# Design review: a nanobody against a DNA repair protein

The target is a DNA repair protein, or possibly one domain of it: MKYSILKFKRNEKHTMRDLEKLRGFLADKYKENVLFHNHLSDGYNYSYPKLQYKLITNMLSVMGIGEDVTEINKKLFEEIDYLNIDGNLIFDIQKEIEIFDDEIEFMGDKMYEYRFVTPYLPLNDKNFSKYLRREYTLEQAITNNILEVLKGLGIWLEKENKIYVSADLQITSRDLKNVNMIAFIGNFYTNIKFPDYFSLGKRKNLGYGTFVKVEK

Starting nanobody, numbered sequentially rather than by an antibody scheme: EVQLLESGGGLVQPGGSLRLSCAASGFTEGIYVESWVRQAPGKGPEWVSGILDGGGAAYYADSVKGRFTISRDNSKNTLYLQMNSLRAEDTAVYYCAKHEWVGTEVSEEYRGQGTLVTVSS

Backbone model:
């Protein structure tokens, strides 16, 4: 599976709030681009968002999944000379684009450790009360979110291939009022091999629920 | 000691509105989730809505979505449920409930004594 990461490197660190403003800036700048416009959606209906805004090592980034979205990322790399973040024009950027060809794989009995580097948003109107009653676990949420990602990317497991998940998460008390959702941080373990910087849960296109493999 | 005191119930016609209140006291500092749970005559409890303490994340059962709004006044430590477009099936005793978030778990429920809402023509 081809994907790309365009980073806007600079000396100043950015926050998750800046990603929504980056999306707005690029959406306005490319409002007449049909391909770019078609990938602005949040991936609401089992679709995995192919255009995502990420915070990678505190740098504003654009992740593109697939050949056509990677061409969008290449176009951004060639054409963007500044950013407009909430009226603040930023010209001191260095652009870096990387293109990858990696796979998401079922690994049987082999477990991988991942760490959420941005808040994970698993709870919704349908599972919240079940979670409060201890009838629904974070492991079940992660499993369901993994299945959503696989389905959205057209990856099908055989029915005998069971996804295993364990979680070591905690509610984040930081900045809860800025995220209008309950958020978790920490690690999870699964027998699915993921490339770095994929996302689980809500607001994946705005970089929430982003995780990396913990190296051992 | 912790206390939850509901108020604002009463008799209302279909299509009408009510606002329920729940005053909380005696809770230690922490991360809490506050909820409204209702119990209609002859039925089990039904979760209605929940909100994270501090007024951020709010969640709704499908049966009330678009009609009910949960909110909080942090300065008064009071939880509200604004109920609009009321229907006969909304007739129930409404309880406020509170859970503390401890690590990866929520505490057992603290629940008030409830306030009766009757929707009848």
């Amino acid at each position: 599976m081809k994907y790309s990461i365009l980073k806007f490197k600079r000396n100043e660190k950015h926050t998750m709030r800046d990603l929504e403003k980056l999306r707005g800036f690029l959406a306005d700048k490319y409002k007449e681009n049909v391909l770019f416009h078609n990938h602005l959606s949040d991936g609401y209906n089992y679709s995995y968002p192919k255009l995502q805004y990420k915070l990678i090592t505190n740098m504003l980034s654009v992740m593109g999944i697939g050949e056509d979205v990677t061409e969008i990322n290449k176009k951004l790399f060639e054409e963007i000379d500044y950013l407009n973040i909430d009226g603040n024009l930023i010209f001191d950027i260095q652009k870096e684009i990387e293109i990858f060809d990696d796979e998401i794989e079922f690994m049987g009995d082999k477990m991988y450790e991942y760490r959420f580097v941005t808040p994970y948003l698993p709870l919704n109107d349908k599972n919240f009360s079940k979670y409060l009653r201890r009838e629904y676990t974070l492991e079940q949420a992660i499993t369901n979110n993994i299945l959503e990602v696989l389905k959205g990317l057209g990856i099908w497991l055989e029915k005998e291939n069971k996804i295993y998940v364990s979680a070591d998460l905690q509610i984040t008390s930081r900045d809860l009022k800025n995220v209008n959702m309950i958020a978790f941080i920490g690690n999870f373990y699964t027998n699915i091999k993921f490339p770095d910087y994929f996302s689980l849960g809500k607001r994946k296109n705005l970089g929430y629920g982003t995780f990396v493999k913990v190296e051992k | 000691e912790v206390q939850l005191l509901e108020s604002g119930g009463g008799l209302v016609q279909p299509g009408g509105s009510l606002r329920l209140s729940c005053a909380a006291s005696g809770f230690t500092e922490g991360i809490y989730v506050e909820s409204w749970v209702r119990q209609a005559p002859g039925k089990g409890p039904e979760w209605v809505s929940g909100i994270l303490d501090g007024g951020g994340a709010a969640y709704y059962a499908d049966s009330v979505k678009g009609r009910f709004t949960i909110s909080r006044d942090n300065s008064k430590n009071t939880l509200y449920l604004q109920m609009n477009s009321l229907r006969a099936e909304d007739t129930a005793v409404y309880y406020c409930a509170k859970h503390e978030w401890v690590g990866t778990e929520v505490s057992e429920e603290y629940r008030g004594q409830g306030t009766l809402v009757t929707v009848s023509s």

All structures and binding effects described here come from calculation, not experiment.

## CDR2 and the target loop around I182

The first variant carries A57G in CDR2 and is predicted to be tolerated, with essentially no change from the starting design. A57 rests its methyl group against target M181. Glycine gives up that contact, but its backbone forms a hydrogen bond to target N180, and the two effects may roughly cancel. The starting design remains the current lead.

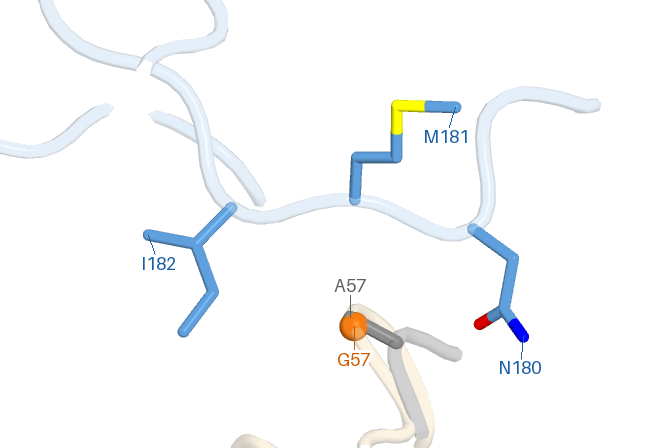
A57G beside target N180, M181 and I182, with the old side chain in gray, the new in orange and target residues in blue. Throughout, dashed lines are the polar contacts of just the one model drawn; some don't hold up in repeat predictions, and the text doesn't count them.

Together, the CDR2 mutations G56H and Y59W are predicted to destabilize the complex severely. In the current lead, G56 only grazes target N180, while Y59 lies against target L123, N124, F128 and I182 and hydrogen-bonds to the I182 backbone. The variant cannot be placed reliably on the target, so its contacts are unknown. Tryptophan is bulkier than tyrosine and lacks its hydroxyl, a plausible cause, though the histidine may contribute. Neither mutation is kept.

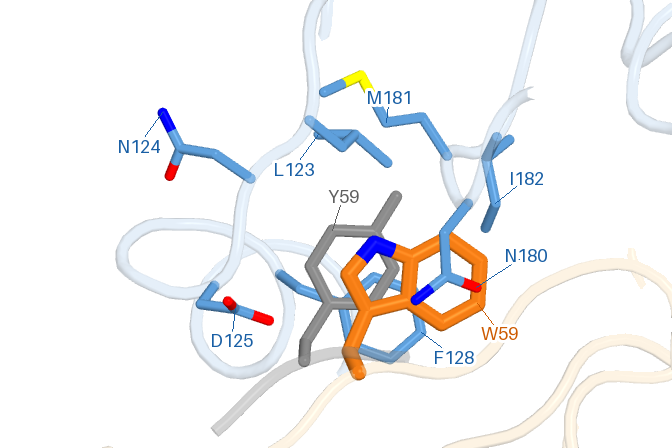
Y59W among target L123, N124, F128 and I182.

With Y59K alone, predicted affinity falls sharply, and tyrosine stays. No dependable binding geometry emerges. Lysine can donate hydrogen bonds, but its flexible, charged side chain is probably a poor substitute for a flat ring among target L123, F128 and I182.

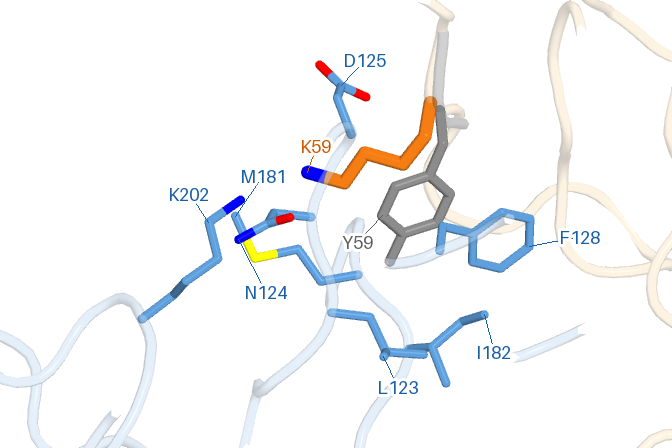
Y59K overlaid on the earlier design's pose, near target L123, F128, I182 and K202.

L52D, also in CDR2, is strongly disfavored by the calculation and is dropped. L52 makes hydrophobic contact with target L176 and I182, whereas the aspartate variant has no trustworthy placement. A carboxylate here would have to shed water next to side chains that cannot pair with it, which likely accounts for the loss.

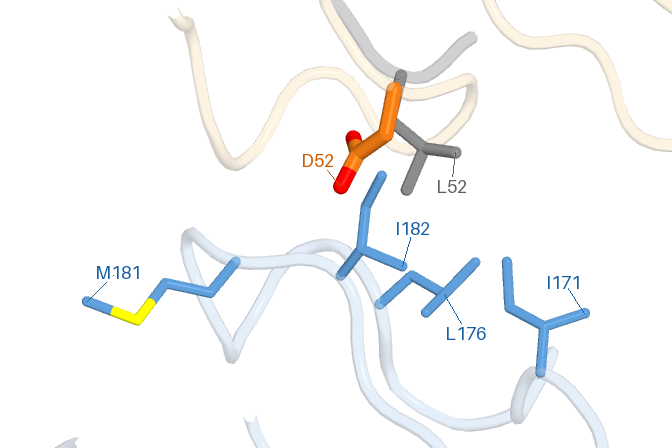
L52D overlaid on the earlier design's pose, near target I171, L176 and I182.

## The target helix bearing F128 and L132

Combining V33L in CDR1 with V106Q in CDR3 is predicted to be very damaging. V33 sits against target F128 and L132, while V106 touches the same L132 and hydrogen-bonds through its backbone to target R134. The variant's orientation is too uncertain to read contacts from. Leucine may crowd the helix, or glutamine may be too polar for it, but the two cannot be separated here. Both valines stay.

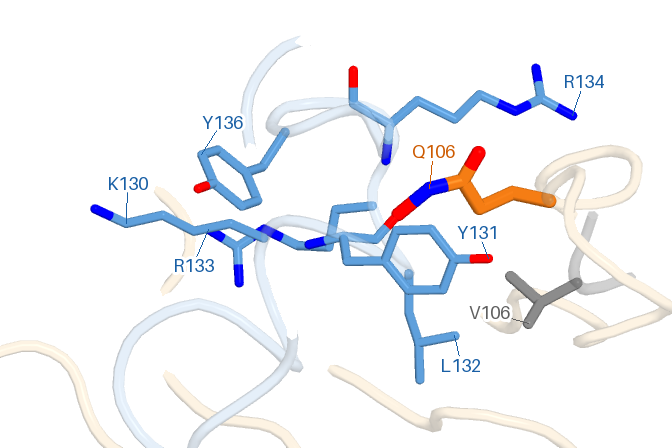
V106Q beside target Y131, L132 and R134.

G50M in CDR2 is computed to be highly unfavorable and is not adopted. G50 makes only glancing contact with target F128, which might suggest a gap worth filling. Yet methionine leaves no credible model of the complex. The absence of a side chain may be what lets the target's phenyl ring approach.

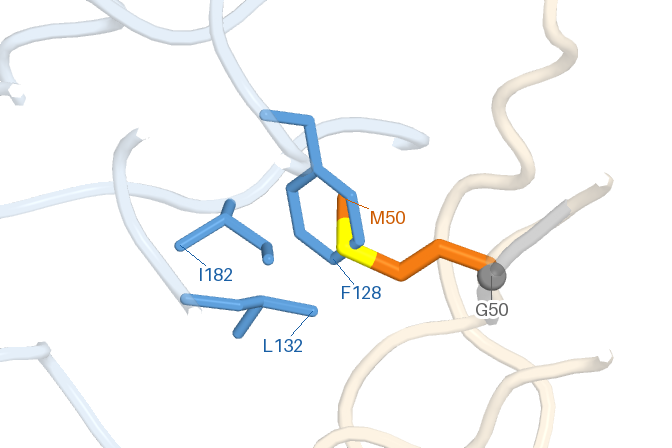
G50M overlaid on the earlier design's pose, near target F128, L132 and I182.

## CDR3 and the flanks of the interface

T104W in CDR3 leaves predicted affinity about where it was. T104 touches target L169 and makes a backbone hydrogen bond to target Y131. Tryptophan keeps both interactions and also reaches target L138, E139 and F184. The contacts do not explain why this broader footprint brings no gain, and the current lead keeps threonine.

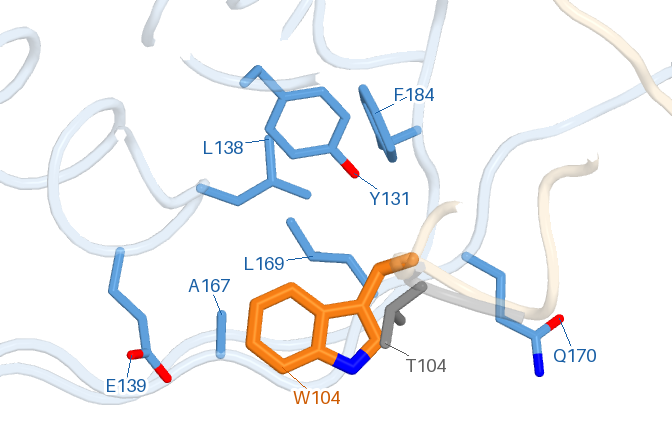
T104W among target Y131, L138, E139, L169 and F184.

V106L is predicted to stabilize the complex. Leucine retains valine's contact with target L132 and the backbone hydrogen bond to target R134, and its extra length brings it against target Y131. Nearby, binder W101 loses contact with target I182, and binder T104 loses its hydrogen bond to target Y131 and its close contact with target L169. Better nonpolar coverage of the helix appears to outweigh these losses. This variant becomes the current lead.

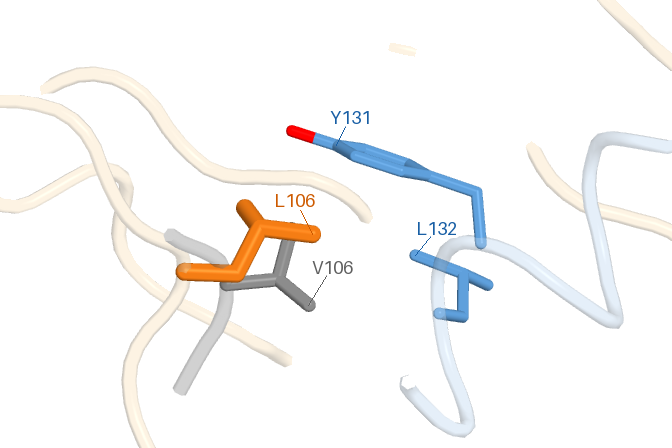
V106L beside target Y131 and L132.

Predicted affinity falls when G54E and A58T are added in CDR2. Position 54 has no persistent target contact as either residue, and position 58 only brushes target D125 and N180 before and after. Neighboring A57 trades its contact with target I182 for a backbone hydrogen bond to target N180. A change in loop shape is possible, but the direct contacts offer no clear explanation. The pair is discarded.

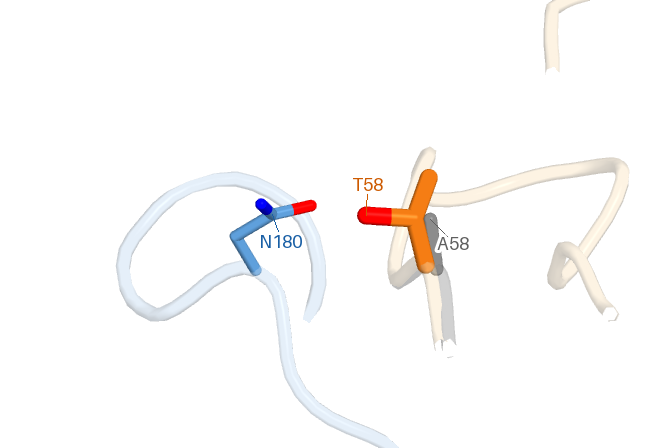
A58T near target N180.

The calculation disfavors S35D in CDR1 combined with T104A in CDR3. Aspartate presses against target L132, which serine scarcely reached. Alanine gives up threonine's faint contacts with target D168 and L169 and restores the backbone hydrogen bond to target Y131. Binder W101 also regains target I182, and binder G103 forms a backbone-to-backbone hydrogen bond with target I171. The cost of placing a charge against leucine may exceed these gains, although neither mutation is tested alone. The current lead is unchanged.

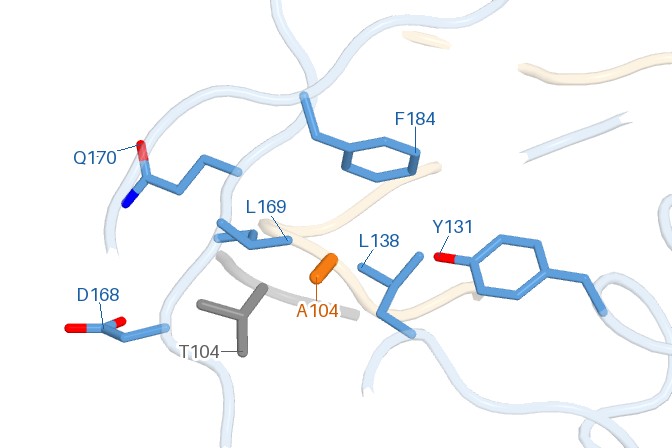
T104A near target Y131, D168 and L169.

Predicted affinity rises with the adjacent CDR3 mutations E105Q and L106W. E105 has no lasting target contact, whereas glutamine lies along target R134 and hydrogen-bonds to it. Tryptophan keeps leucine's contacts with target Y131 and L132 and the backbone bond to R134, and extends to target I171, bridging helix and strand. Binder W101 meanwhile exchanges its contact with target Y131 for a hydrogen bond to target Q170. The amide, the larger ring or both could be responsible, and both pass into the current lead.

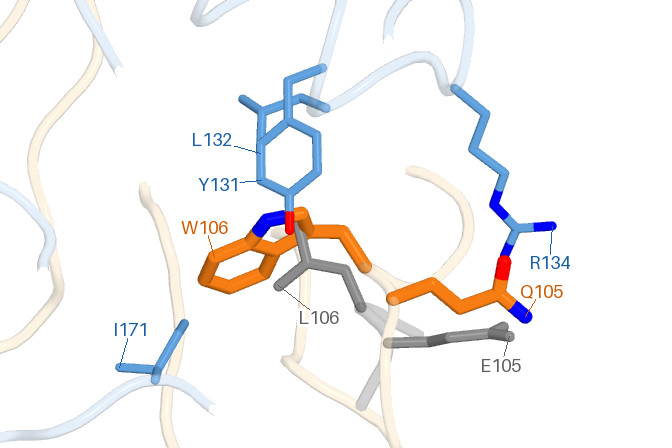
L106W and E105Q with target Y131, L132, R134 and I171.

## The hydrophobic surface from F128 to I171

Y59L in CDR2 is predicted to be severely damaging. Leucine still touches target F128 and contacts target D125 and M181, but it loses target L123, N124 and I182, along with the hydrogen bond to the I182 backbone. Binder A57 also parts from I182, and binder W101 loses its bond to target Q170. Hydrophobicity alone seems insufficient at a site that suits tyrosine's reach and polar tip. Y59 is retained.

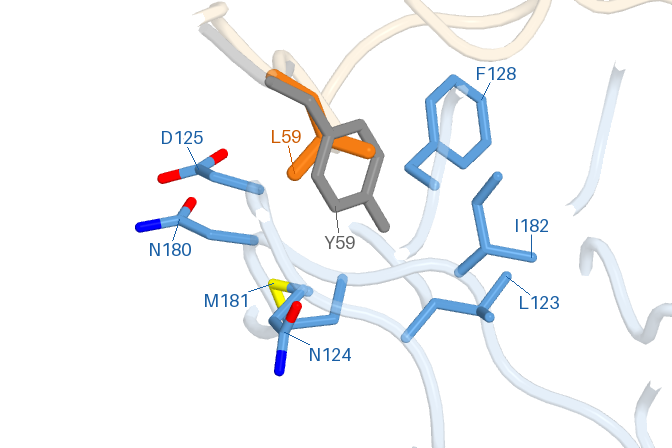
Y59L among target L123, D125, F128, M181 and I182.

A variant with S35N in CDR1 and L52Y in CDR2 is computed to be strongly unfavorable and is set aside. In the current lead, S35 just reaches target L132, and L52 fits against target L176 and I182. The variant yields no reliable arrangement to compare with these. Tyrosine may be too large for the space leucine occupies, though asparagine could also disturb the fit.

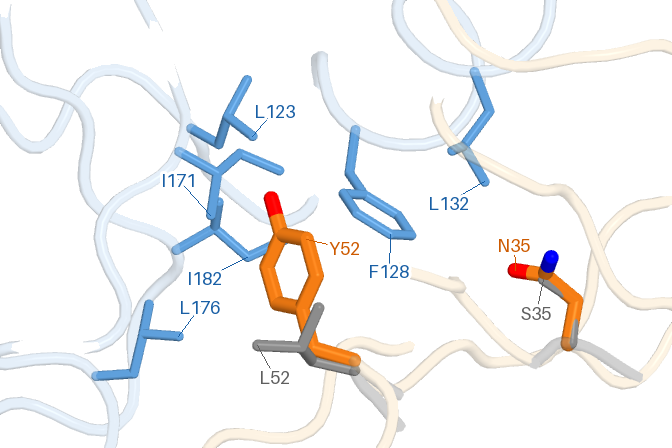
L52Y and S35N overlaid on the earlier design's pose, near target L132, L176 and I182.

Pairing I31S in CDR1 with the reversion W106L makes predicted affinity fall steeply. Serine replaces a marginal contact with target I171 by a hydrogen bond to target R174. Leucine keeps target Y131, L132 and the backbone bond to R134, but no longer reaches I171. Elsewhere, binder L52, W101 and T104 gain contacts with target S173, Y131 and L169 respectively, while W101 loses its bond to target Q170. Both mutations withdraw nonpolar surface from target I171, which may explain the drop, though their shares are unknown. I31 and W106 stay.

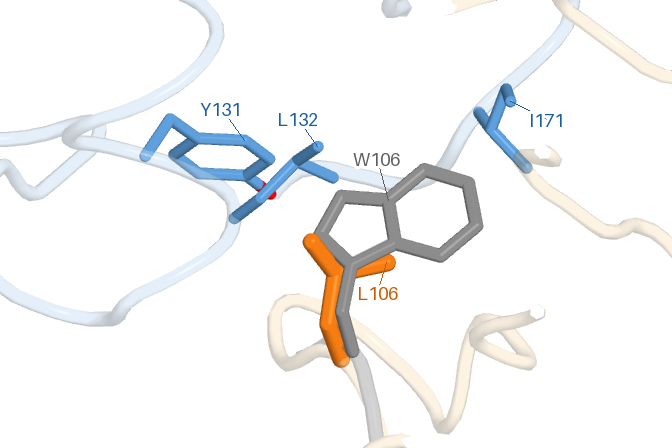
W106L beside target Y131, L132 and I171.

G50L is predicted to destabilize the complex greatly. Glycine lies at the very edge of target F128, and with leucine the nanobody finds no well-defined position. A branched side chain thus fares like the flexible methionine, supporting the inference that there is too little room here. The current lead keeps glycine.

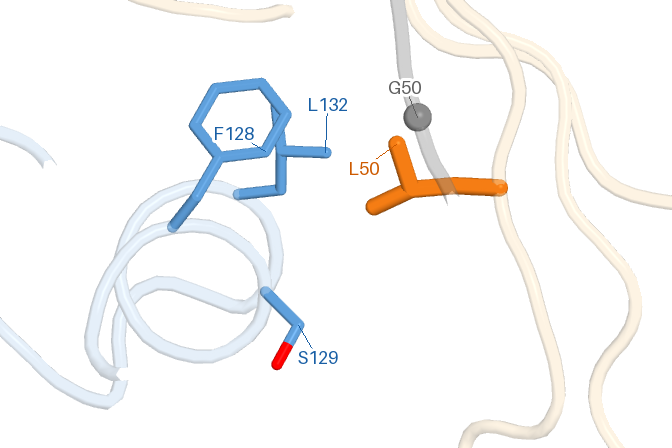
G50L near target F128, S129 and L132.

## The CDR2 and CDR3 rims

G56A in CDR2 is computed to be about neutral and is not carried forward. In the current lead, the G56 backbone hydrogen-bonds to target N180, whereas alanine only skims target V179 and N180. That bond therefore seems to add little, perhaps because water readily replaces it at the rim.

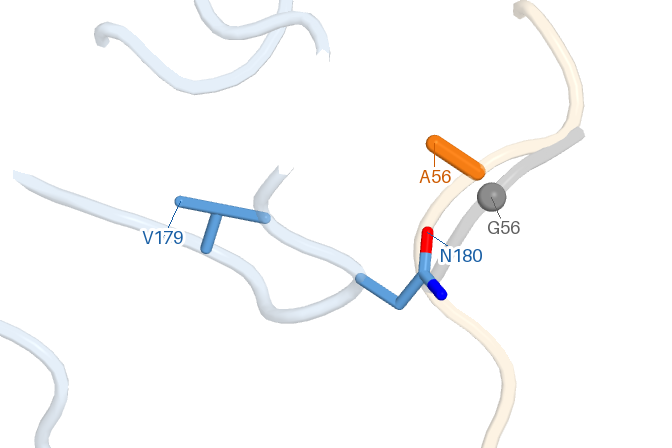
G56A beside target V179 and N180.

S107T in CDR3 is predicted to be tolerated, without a clear benefit. Serine lightly contacts target R134, and threonine adds an equally light touch on target L132, while binder W101 settles against target Q170. The extra methyl group probably buries too little surface to matter, and serine stays.

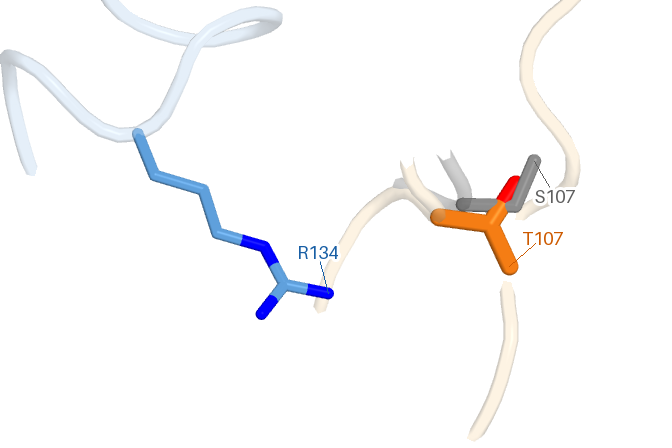
S107T beside target R134.

T104N in CDR3 is predicted to be advantageous. In the current lead, threonine makes only tenuous contact with target Y131, L169 and Q170. Asparagine recovers the backbone hydrogen bond to Y131, rests against target L138, and uses its side chain to hydrogen-bond to the backbone of target A167 and L169. Binder L52 gains contact with target I171, and binder W101 loses its bond to target Q170. The earlier tryptophan and alanine variants also made the Y131 bond without an improvement, albeit in different backgrounds. The likelier source of the gain is therefore the amide, whose donor and acceptor suit an exposed strand backbone. T104N joins the current lead.

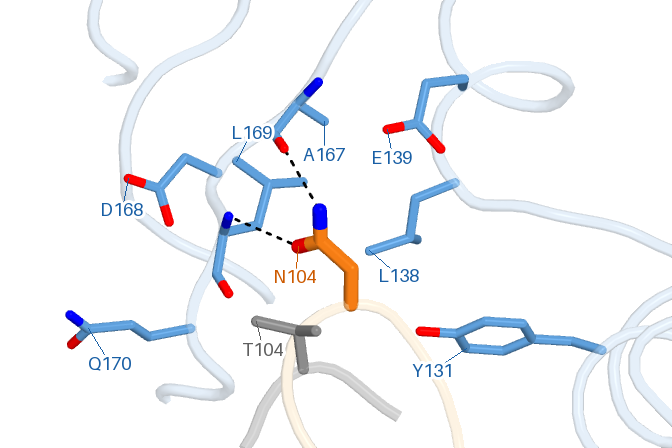
T104N among target Y131, L138, A167 and L169.

## The whole interface

The best design overall is: EVQLLESGGGLVQPGGSLRLSCAASGFTEGIYVESWVRQAPGKGPEWVSGILDGGGAAYYADSVKGRFTISRDNSKNTLYLQMNSLRAEDTAVYYCAKHEWVGNQWSEEYRGQGTLVTVSS

It differs from the starting nanobody by T104N, E105Q and V106W, all in CDR3, and is strongly favored over it by the calculation. Its interface is modelled with confidence.

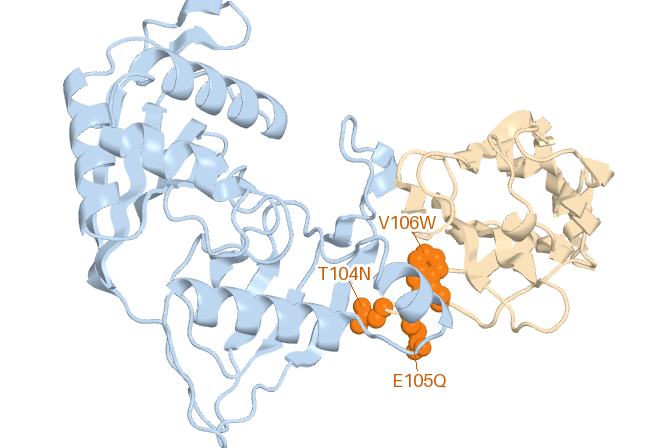
The whole final complex, with the target in pale blue, the nanobody in pale orange and the side chains from T104N, E105Q and V106W as orange spheres.

## What this target wants from a binder

The predictions favor a close nonpolar fit over target F128, Y131, L132, I171 and I182. Binder V33, framework W47 and H99 cover the target helix, L52 and A57 meet target I182, and W101 lies against target Y131, I171 and F184. Binder position 59 is best served by tyrosine, which combines ring contacts with a hydrogen bond to the target backbone. Among the residues tried, glycine is preferred at binder position 50 and leucine at 52.

In CDR3, the calculations favor a small amide at position 104 that can pair with the target strand, and a large hydrophobic residue at 106. Leucine improves on valine there, and tryptophan together with Q105 improves further, although Q105's contact with target R134 is not among the main interactions of the final model. In that model, binder E108 forms a salt bridge with R134, while framework K65 pairs with target D125 beside a backbone hydrogen bond from binder Y60. These last positions remain untested by mutation.

The predictions argue against replacing Y59, adding bulk at 50 or putting an acidic residue at 52. Changes at binder positions 31, 33, 35, 54 and 58, and tyrosine at 52, also deserve caution, though each is disfavored only as part of a pair. Small changes at 56, 57 and 107 are computed to make little difference. Extra contact is not enough in itself, as T104W shows: the predicted gains appear to come where a side chain's size and chemistry match the surface it faces.